# Substitutions in a minibinder against a TetR family protein

The target is a TetR family transcriptional regulator C-terminal domain-containing protein from Neobacillus.

Target sequence: MRVPFARFFDYIYENRKFFSILFENKSIETNLFNLIKNLIETRRNNKQKELPKSYVSIDILTASLMGIIIWWIKDGIHYSSEYIANQISLMYK

Starting binder sequence: SSSSSEERKLMMKISLFLVLFAVLFAAILASDEDSAEELLEAALDALDKVDAILESADDDNIDEAEKEVEKEEKKVLKKAKKAL

Predicted complex (target, then binder):
Amino acid sequence: MRVPFARFFDYIYENRKFFSILFENKSIETNLFNLIKNLIETRRNNKQKELPKSYVSIDILTASLMGIIIWWIKDGIHYSSEYIANQISLMYK
Amino acid sequence: SSSSSEERKLMMKISLFLVLFAVLFAAILASDEDSAEELLEAALDALDKVDAILESADDDNIDEAEKEVEKEEKKVLKKAKKAL
């Protein structure tokens, strides 16, 4: 498990009440979704030659990644930051 | 207005958290492990800088603080795009 990766989830955990309130706001969810989608689209454009079948739907990939974090903050917080980081790494490697 | 700087600090903290989430996903999808590590370290550095900026910000310097926070966020997002 990479230390900087786990530290990011530690920060989210330490501020989880704040994040929980944030994600009740639809405008904030939309801004996050669009920001993540923009970054994923950049990756697809950079890797278009090498990954034709792996990246069929950016919207679904964005929604799945965002959904994991939101679920963790709201319902899955009993899992450690390190556990969540490792699970995400295994899913999207 | 009387609580304007505290509200603006809250909005900047929200923006920072959005950027941090986006950076986290970029690190997951980065082209290689070294790129992901560099991105995460840059984001942690930016987090420390923004926290210090917001801690010292008041009504007298809030406009300056906001510009500095925006610069740090743009720098991290630019690095995230390069890592992908």

Every structure and every effect described here comes from computational prediction rather than measurement.

## L20P, E37M and L44F

Versus the starting design, the L20P/E37M/L44F candidate is predicted to be the weaker binder. Originally, L20 in the binder's first helix rests on target F8. In its second helix, L44 lies against target R7 and F8, and E37 grazes target R2. The candidate has no reliable bound structure to compare. Proline may disrupt the first helix, but its effect cannot be separated from the others. The starting design remains the running best.

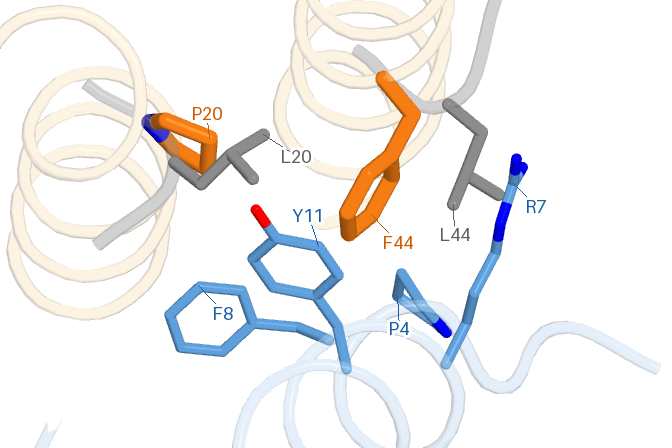
L44F and L20P near target P4, R7, F8 and Y11, with old side chains in gray, new ones in orange and target residues in blue. Dashes in these pictures mark polar contacts in a single prediction; a bond that most other predictions lack is treated as absent in the text.

## I14A, L18V and L47A

The binder is changed by I14A, L18V and L47A, and the predicted result is enhanced binding. Binder I14 packs against target F18, L22 and I28, whereas alanine only brushes the last two. The smaller V18 and A47 keep their predecessors' contacts with target L32 and Y11, respectively. Binder D51 also gains a hydrogen bond to target Y11. Trimming these side chains may let the helices settle more comfortably. All three substitutions enter the running best.

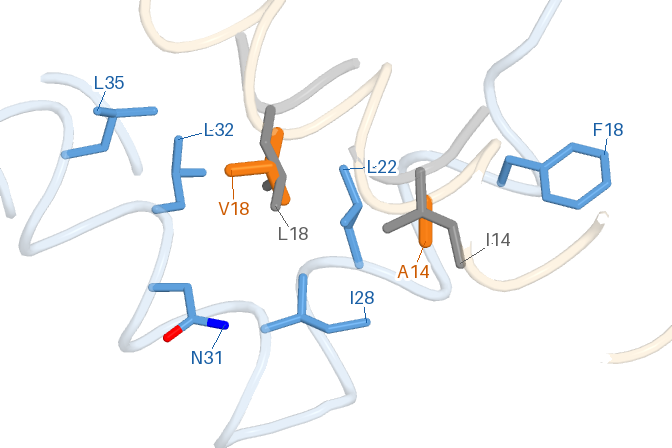
L18V and I14A beside target F18, L22, I28, N31, L32 and L35.

## L24F

Altering the first helix by L24F is expected to leave the binder's grip as it was. Leucine contacts target F5, F8 and F9, while phenylalanine retains F5 and F8. Binder F21 picks up target F8 and I12. One hydrophobic residue seems to serve about as well as the other in this setting, and the running best keeps leucine.

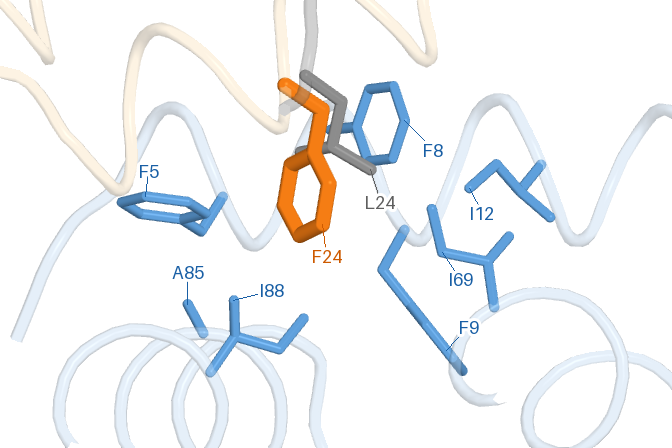
L24F among target F5, F8, F9, I12, I69, A85 and I88.

## L20Y, A27L and A36V

The L20Y/A27L/A36V candidate shows greatly reduced binding in the prediction. In the running best, binder L20 lies against target F8 and Y11, A27 skims target F5, and A36 has no consistent partner. No dependable complex emerges after the change. All three side chains grow, so crowding is plausible, though its source is unclear. The candidate is set aside.

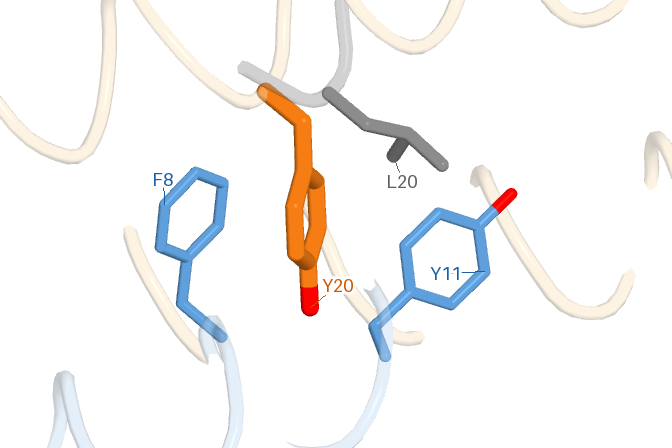
L20Y next to target F8 and Y11.

## F25V

Versus the running best, the F25V candidate is expected to be the stronger binder. Phenylalanine in the first helix contacts target I36 and L65. Valine keeps I36 and exchanges L65 for L61. Elsewhere, binder K13 gains a hydrogen bond to target N15, and binder E33 gains one to the backbone of target M1. This aliphatic patch appears to accommodate a compact side chain better than a ring. F25V is carried forward.

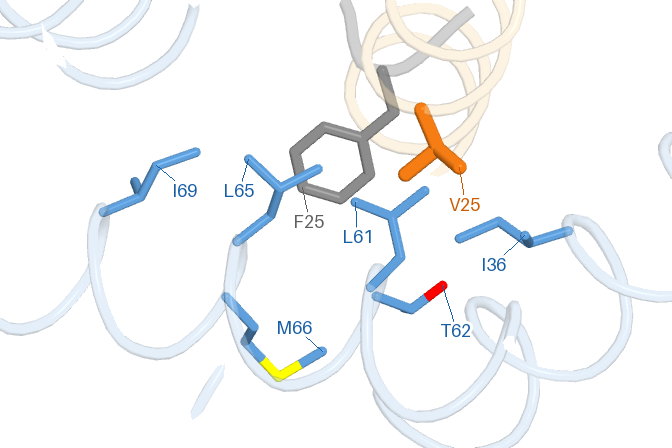
F25V facing target I36, L61, T62, L65, M66 and I69.

## L16M and A36R

With L16M and A36R, no net effect on binding is predicted. The flexible methionine packs against target Y11, which leucine hardly reaches. Arginine, however, gives up the contact of binder A36 with target M1, and binder E33 loses its hold on M1 too. Gains and losses may cancel, and neither substitution is kept.

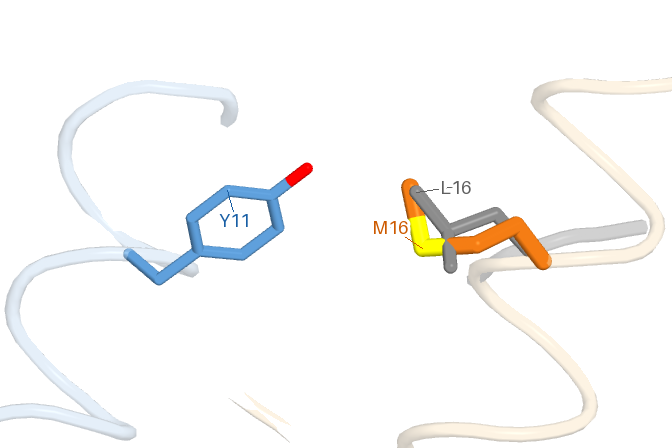
L16M alongside target Y11.

## V18A, E41S and K81I

The binder is altered by V18A, E41S and K81I, and its modelled grip stays about the same. Alanine loosens the contact of position 18 with target L32, and serine forfeits the packing of E41 on target P4. In the third helix, isoleucine keeps lysine's contact with target L39 and adds R43. That added packing may offset the losses. The running best is unchanged.

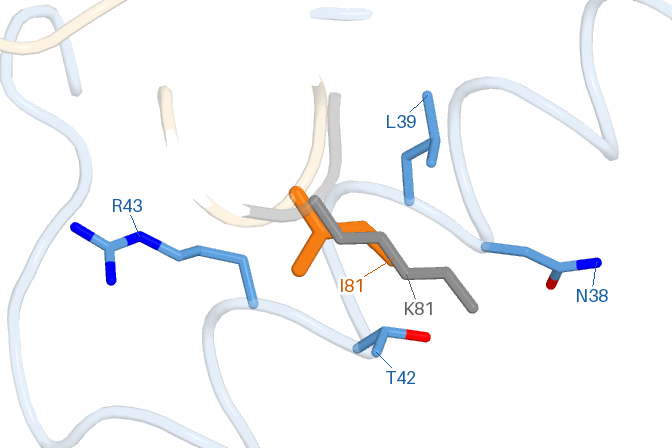
K81I near target N38, L39, T42 and R43.

## L40T and E41N

The L40T/E41N candidate shows essentially unchanged predicted binding. Binder L40 covers target M1, P4, F5 and F8, but the smaller, more polar threonine reaches only F8. Asparagine trades the contact of E41 with target P4 for a hydrogen bond to R7. Binder V23 and A43 now meet target F8, perhaps compensating for the lost coverage. Neither substitution is adopted.

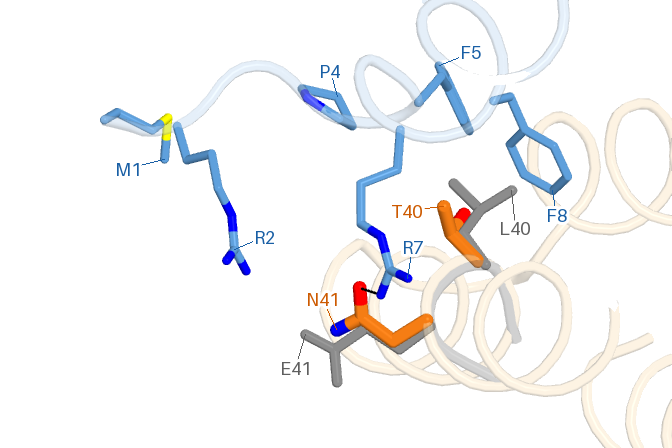
L40T and E41N with target M1, R2, P4, F5, R7 and F8.

## F17E, L24Y and A36D

Compared with the running best, the F17E/L24Y/A36D candidate is modelled as the weaker binder. Binder F17 spans target Y11, N15, F18, F19 and L22, whereas glutamate retains only F18 and F19. Tyrosine at 24 loses target F5, and aspartate at 36 loses target M1. Placing a charge in a largely aromatic patch is a plausible cost, although all three substitutions give up packing. None is kept.

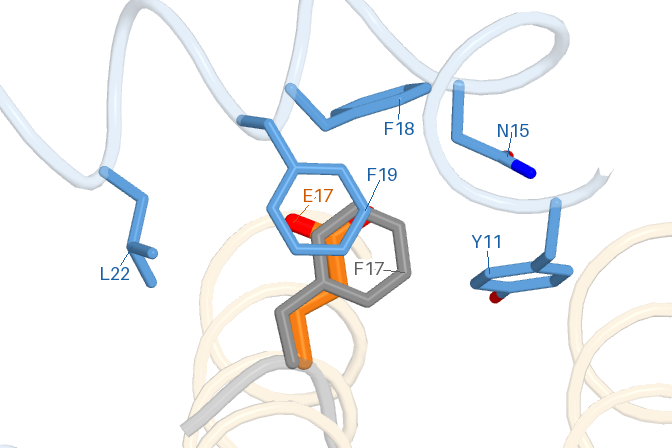
F17E against target Y11, N15, F18, F19 and L22.

## A14N

Changing the binder by A14N has no net effect on computed binding. In the running best, the alanine rests on target F18, while asparagine leans on target I28 instead. The position seems to tolerate a small polar residue as well as a small nonpolar one. Alanine stays.

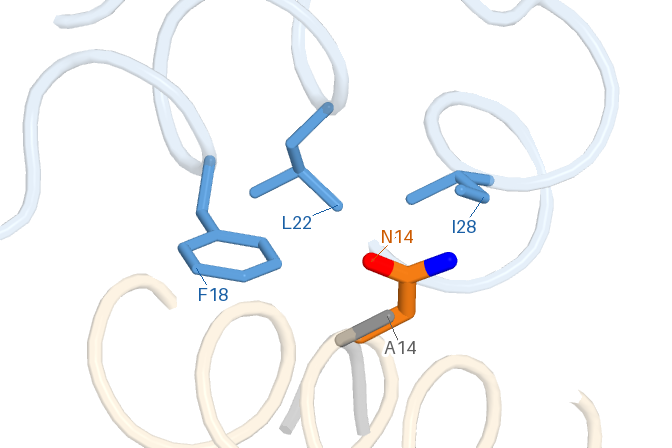
A14N close to target F18, L22 and I28.

## F21E, L24W and A47F

F21E, L24W and A47F together are predicted to loosen the binder's grip severely. Binder F21 sits among target F23, L32, L65, M66 and I69. Glutamate keeps only the packing on L32 and forms a hydrogen bond to the M66 backbone. Tryptophan at 24 loses target F8 while reaching L65 and I88, and phenylalanine at 47 still meets target Y11. A carboxylate probably pays heavily for leaving water to enter this hydrophobic site, but the two bulky rings may also contribute. The running best stands.

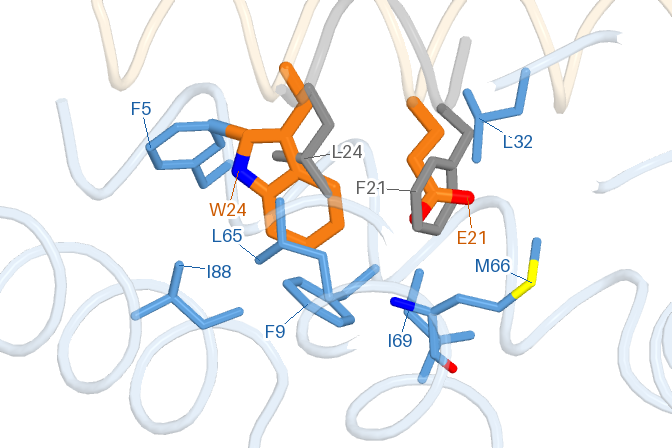
F21E and L24W amid target F5, F9, L32, L65, M66, I69 and I88.

## S31D and L40I

The S31D/L40I candidate shows improved binding in the prediction. Binder S31, in the loop after the first helix, makes only glancing contact with target R43. Aspartate forms salt bridges with target R43 and K49, which suits this positively charged edge. Isoleucine at 40 lets go of target M1 but still covers P4, F5 and F8. The charge pairing is an appealing explanation, though it is not tested alone. Both substitutions join the running best.

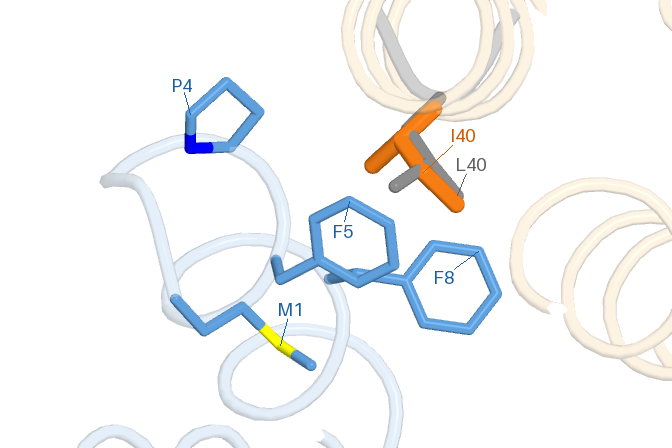
L40I over target M1, P4, F5 and F8.

## L16Y, L24N and L84V

Versus the running best, the L16Y/L24N/L84V candidate is predicted to be the weaker binder. Tyrosine at 16 loses even leucine's faint contact with target Y11. Asparagine at 24 keeps target F8 but loses F5 and F9. At the binder's C-terminus, L84 packs on target L39, I40 and R43 and makes a backbone hydrogen bond to R43, whereas valine only packs on T42 and R43. Reduced hydrophobic coverage at either 24 or 84 could explain the decline. The candidate is dropped.

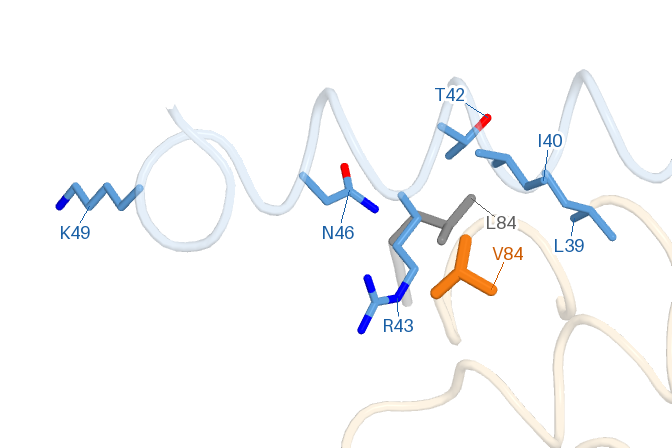
L84V by target L39, I40, T42, R43, N46 and K49.

## I28P

The binder is changed by I28P, and a large impairment of binding is predicted. Binder I28, late in the first helix, packs against target L65 and Y92. Proline keeps Y92 but exchanges L65 for M1, and binder D31 loses its salt bridge to target R43. Proline lacks a backbone hydrogen-bond donor and may reshape the helix end in a way that the surrounding residues here cannot accommodate. The running best retains isoleucine.

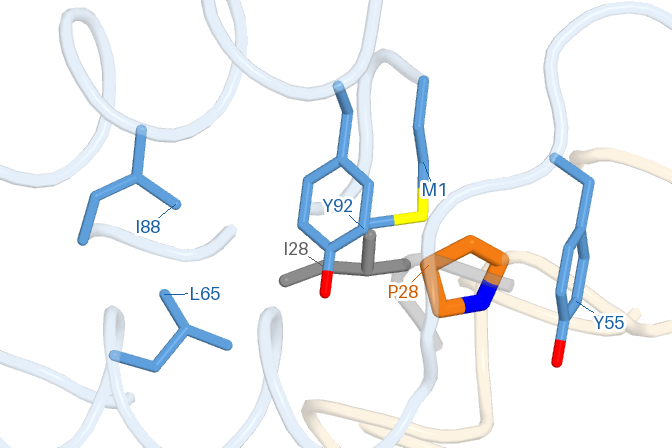
I28P with target M1, Y55, L65, I88 and Y92.

## F17Y

After F17Y, the binder's grip is expected to be much as before. Tyrosine preserves the ring's contacts with target Y11, N15, F18, F19 and L22 and adds a hydrogen bond to N15. Binder K13, meanwhile, loses its hydrogen bonds to target Y11 and N15. The new bond may simply replace existing ones, and the running best does not change.

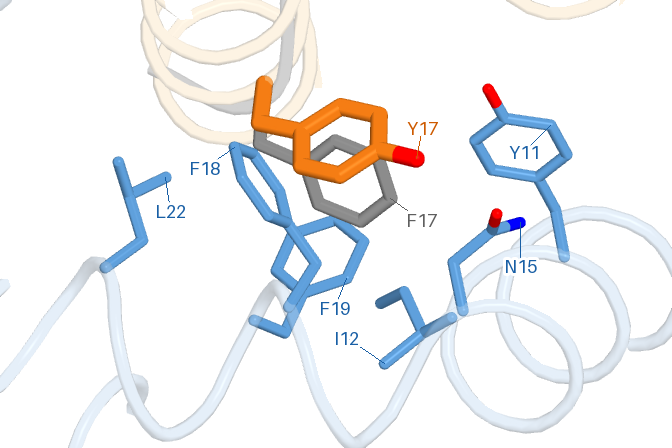
F17Y beside target Y11, I12, N15, F18, F19 and L22.

## V19L, A47S and L84A

The V19L/A47S/L84A candidate shows reduced predicted binding. Position 19 still only brushes target L35, and position 47 still meets target Y11. Alanine at 84 keeps its packing on target R43 but loses L39, I40 and the backbone hydrogen bond. Binder D31 also loses its salt bridge to target R43. As with L84V, shortening the terminal leucine accompanies a decline, which suggests without proving that its reach matters. The substitutions are discarded.

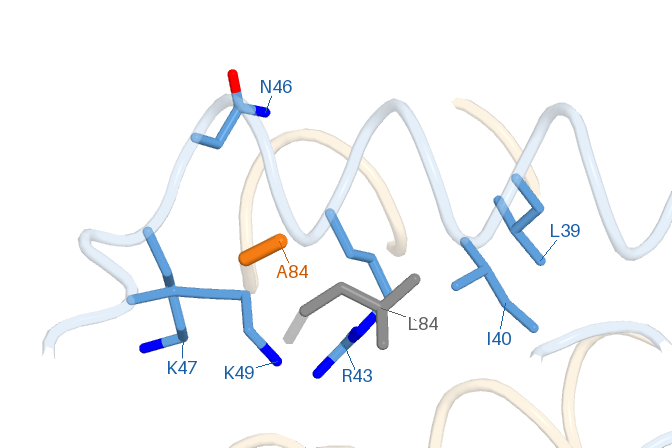
L84A near target L39, I40, R43, N46, K47 and K49.

## F17Y, L24F and I28P

Versus the running best, the F17Y/L24F/I28P candidate is expected to be the stronger binder. Y17 again forms a hydrogen bond to target N15. F24 keeps target F5 and F8 and gives up F9, but now also reaches W72, S81, I84 and A85. P28 leaves isoleucine's partners, target L65 and Y92, for A85, I88 and S89.

Tried singly, F17Y and L24F are predicted to be neutral (the latter in an earlier design) and I28P strongly harmful. Their combined benefit suggests cooperation: proline may reposition the helix end while the larger ring at 24 fills the adjoining space. All three are carried forward.

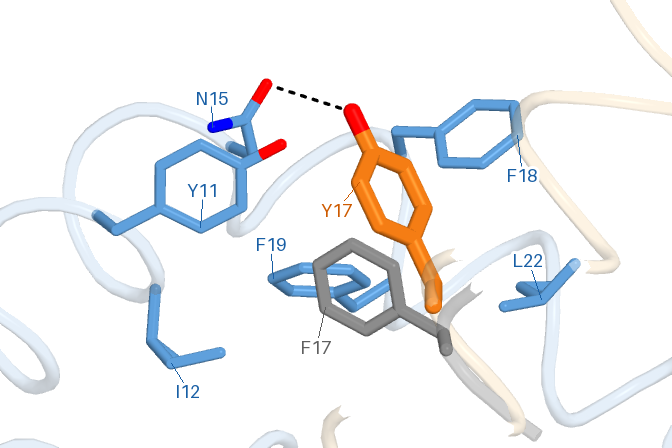
F17Y with target Y11, I12, N15, F18, F19 and L22.

## L10G, F21L and L44I

L10G, F21L and L44I are predicted to enhance binding. Glycine relinquishes most of the contact of L10 with target F18, but binder K13 now packs there. Leucine at 21 retains target F19, F23 and I69, loses I12 and I73, and gains L32. Isoleucine at 44 preserves the contacts with target R7, F8 and Y11. A smaller hydrophobic residue at 21 may ease the fit, though the three effects cannot be separated. The candidate becomes the running best.

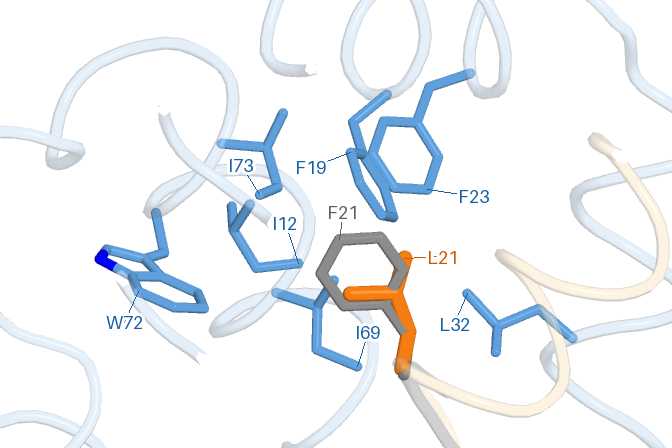
F21L among target I12, F19, F23, L32, I69, W72 and I73.

## The resulting design

This last candidate is the best overall. It is predicted to bind far better than the starting design, and its interface is modelled with confidence.

Final binder sequence: SSSSSEERKGMMKASLYVVLLAVFVAAPLADDEDSAEELIEAAIDAADKVDAILESADDDNIDEAEKEVEKEEKKVLKKAKKAL

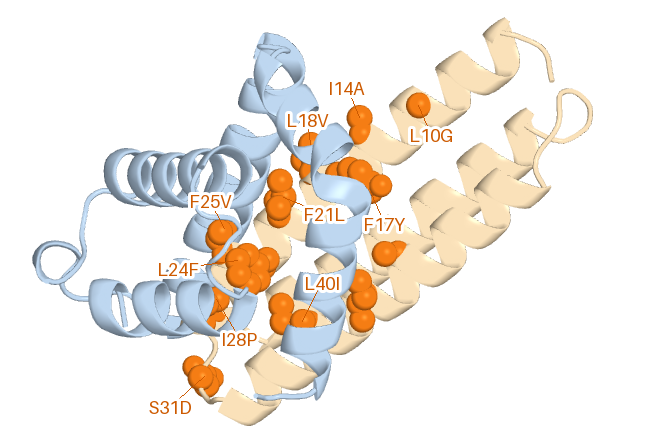
The whole final complex, with the target in pale blue, the binder in pale orange and side chains that differ from the start as orange spheres.

## What the target wants from a binder

The predictions favor a hydrophobic first helix with carefully sized side chains. Binder position 17 suits an aromatic ring against target Y11, F18, F19 and L22. Position 21 suits leucine against target F19, F23, L32 and I69. At 25, valine is preferred to phenylalanine beside target I36 and L65, the one gain traced to a single substitution. Small residues suffice at 10, 14, 18 and 47. Phenylalanine at 24 and proline at 28 engage the target surface around A85, but the proline is favored only in company with F24 and Y17.

Around this core, the favored design covers target F8 with binder L20, I40 and I44, and target L39 and R43 with binder L84. Acidic residues meet the target's basic rim: binder D31 pairs with K47 in the final complex, E33 and E37 with R2, and E41, D45 and D48 with R7.

The predictions argue against introducing proline at 28 on its own. More tentatively, because these substitutions appear only in combinations, they disfavor glutamate at 17 or 21, proline or tyrosine at 20, asparagine, tyrosine or tryptophan at 24, and a shorter side chain at 84. Overall, they favor a close hydrophobic fit over sheer bulk, with charged groups kept at the edges.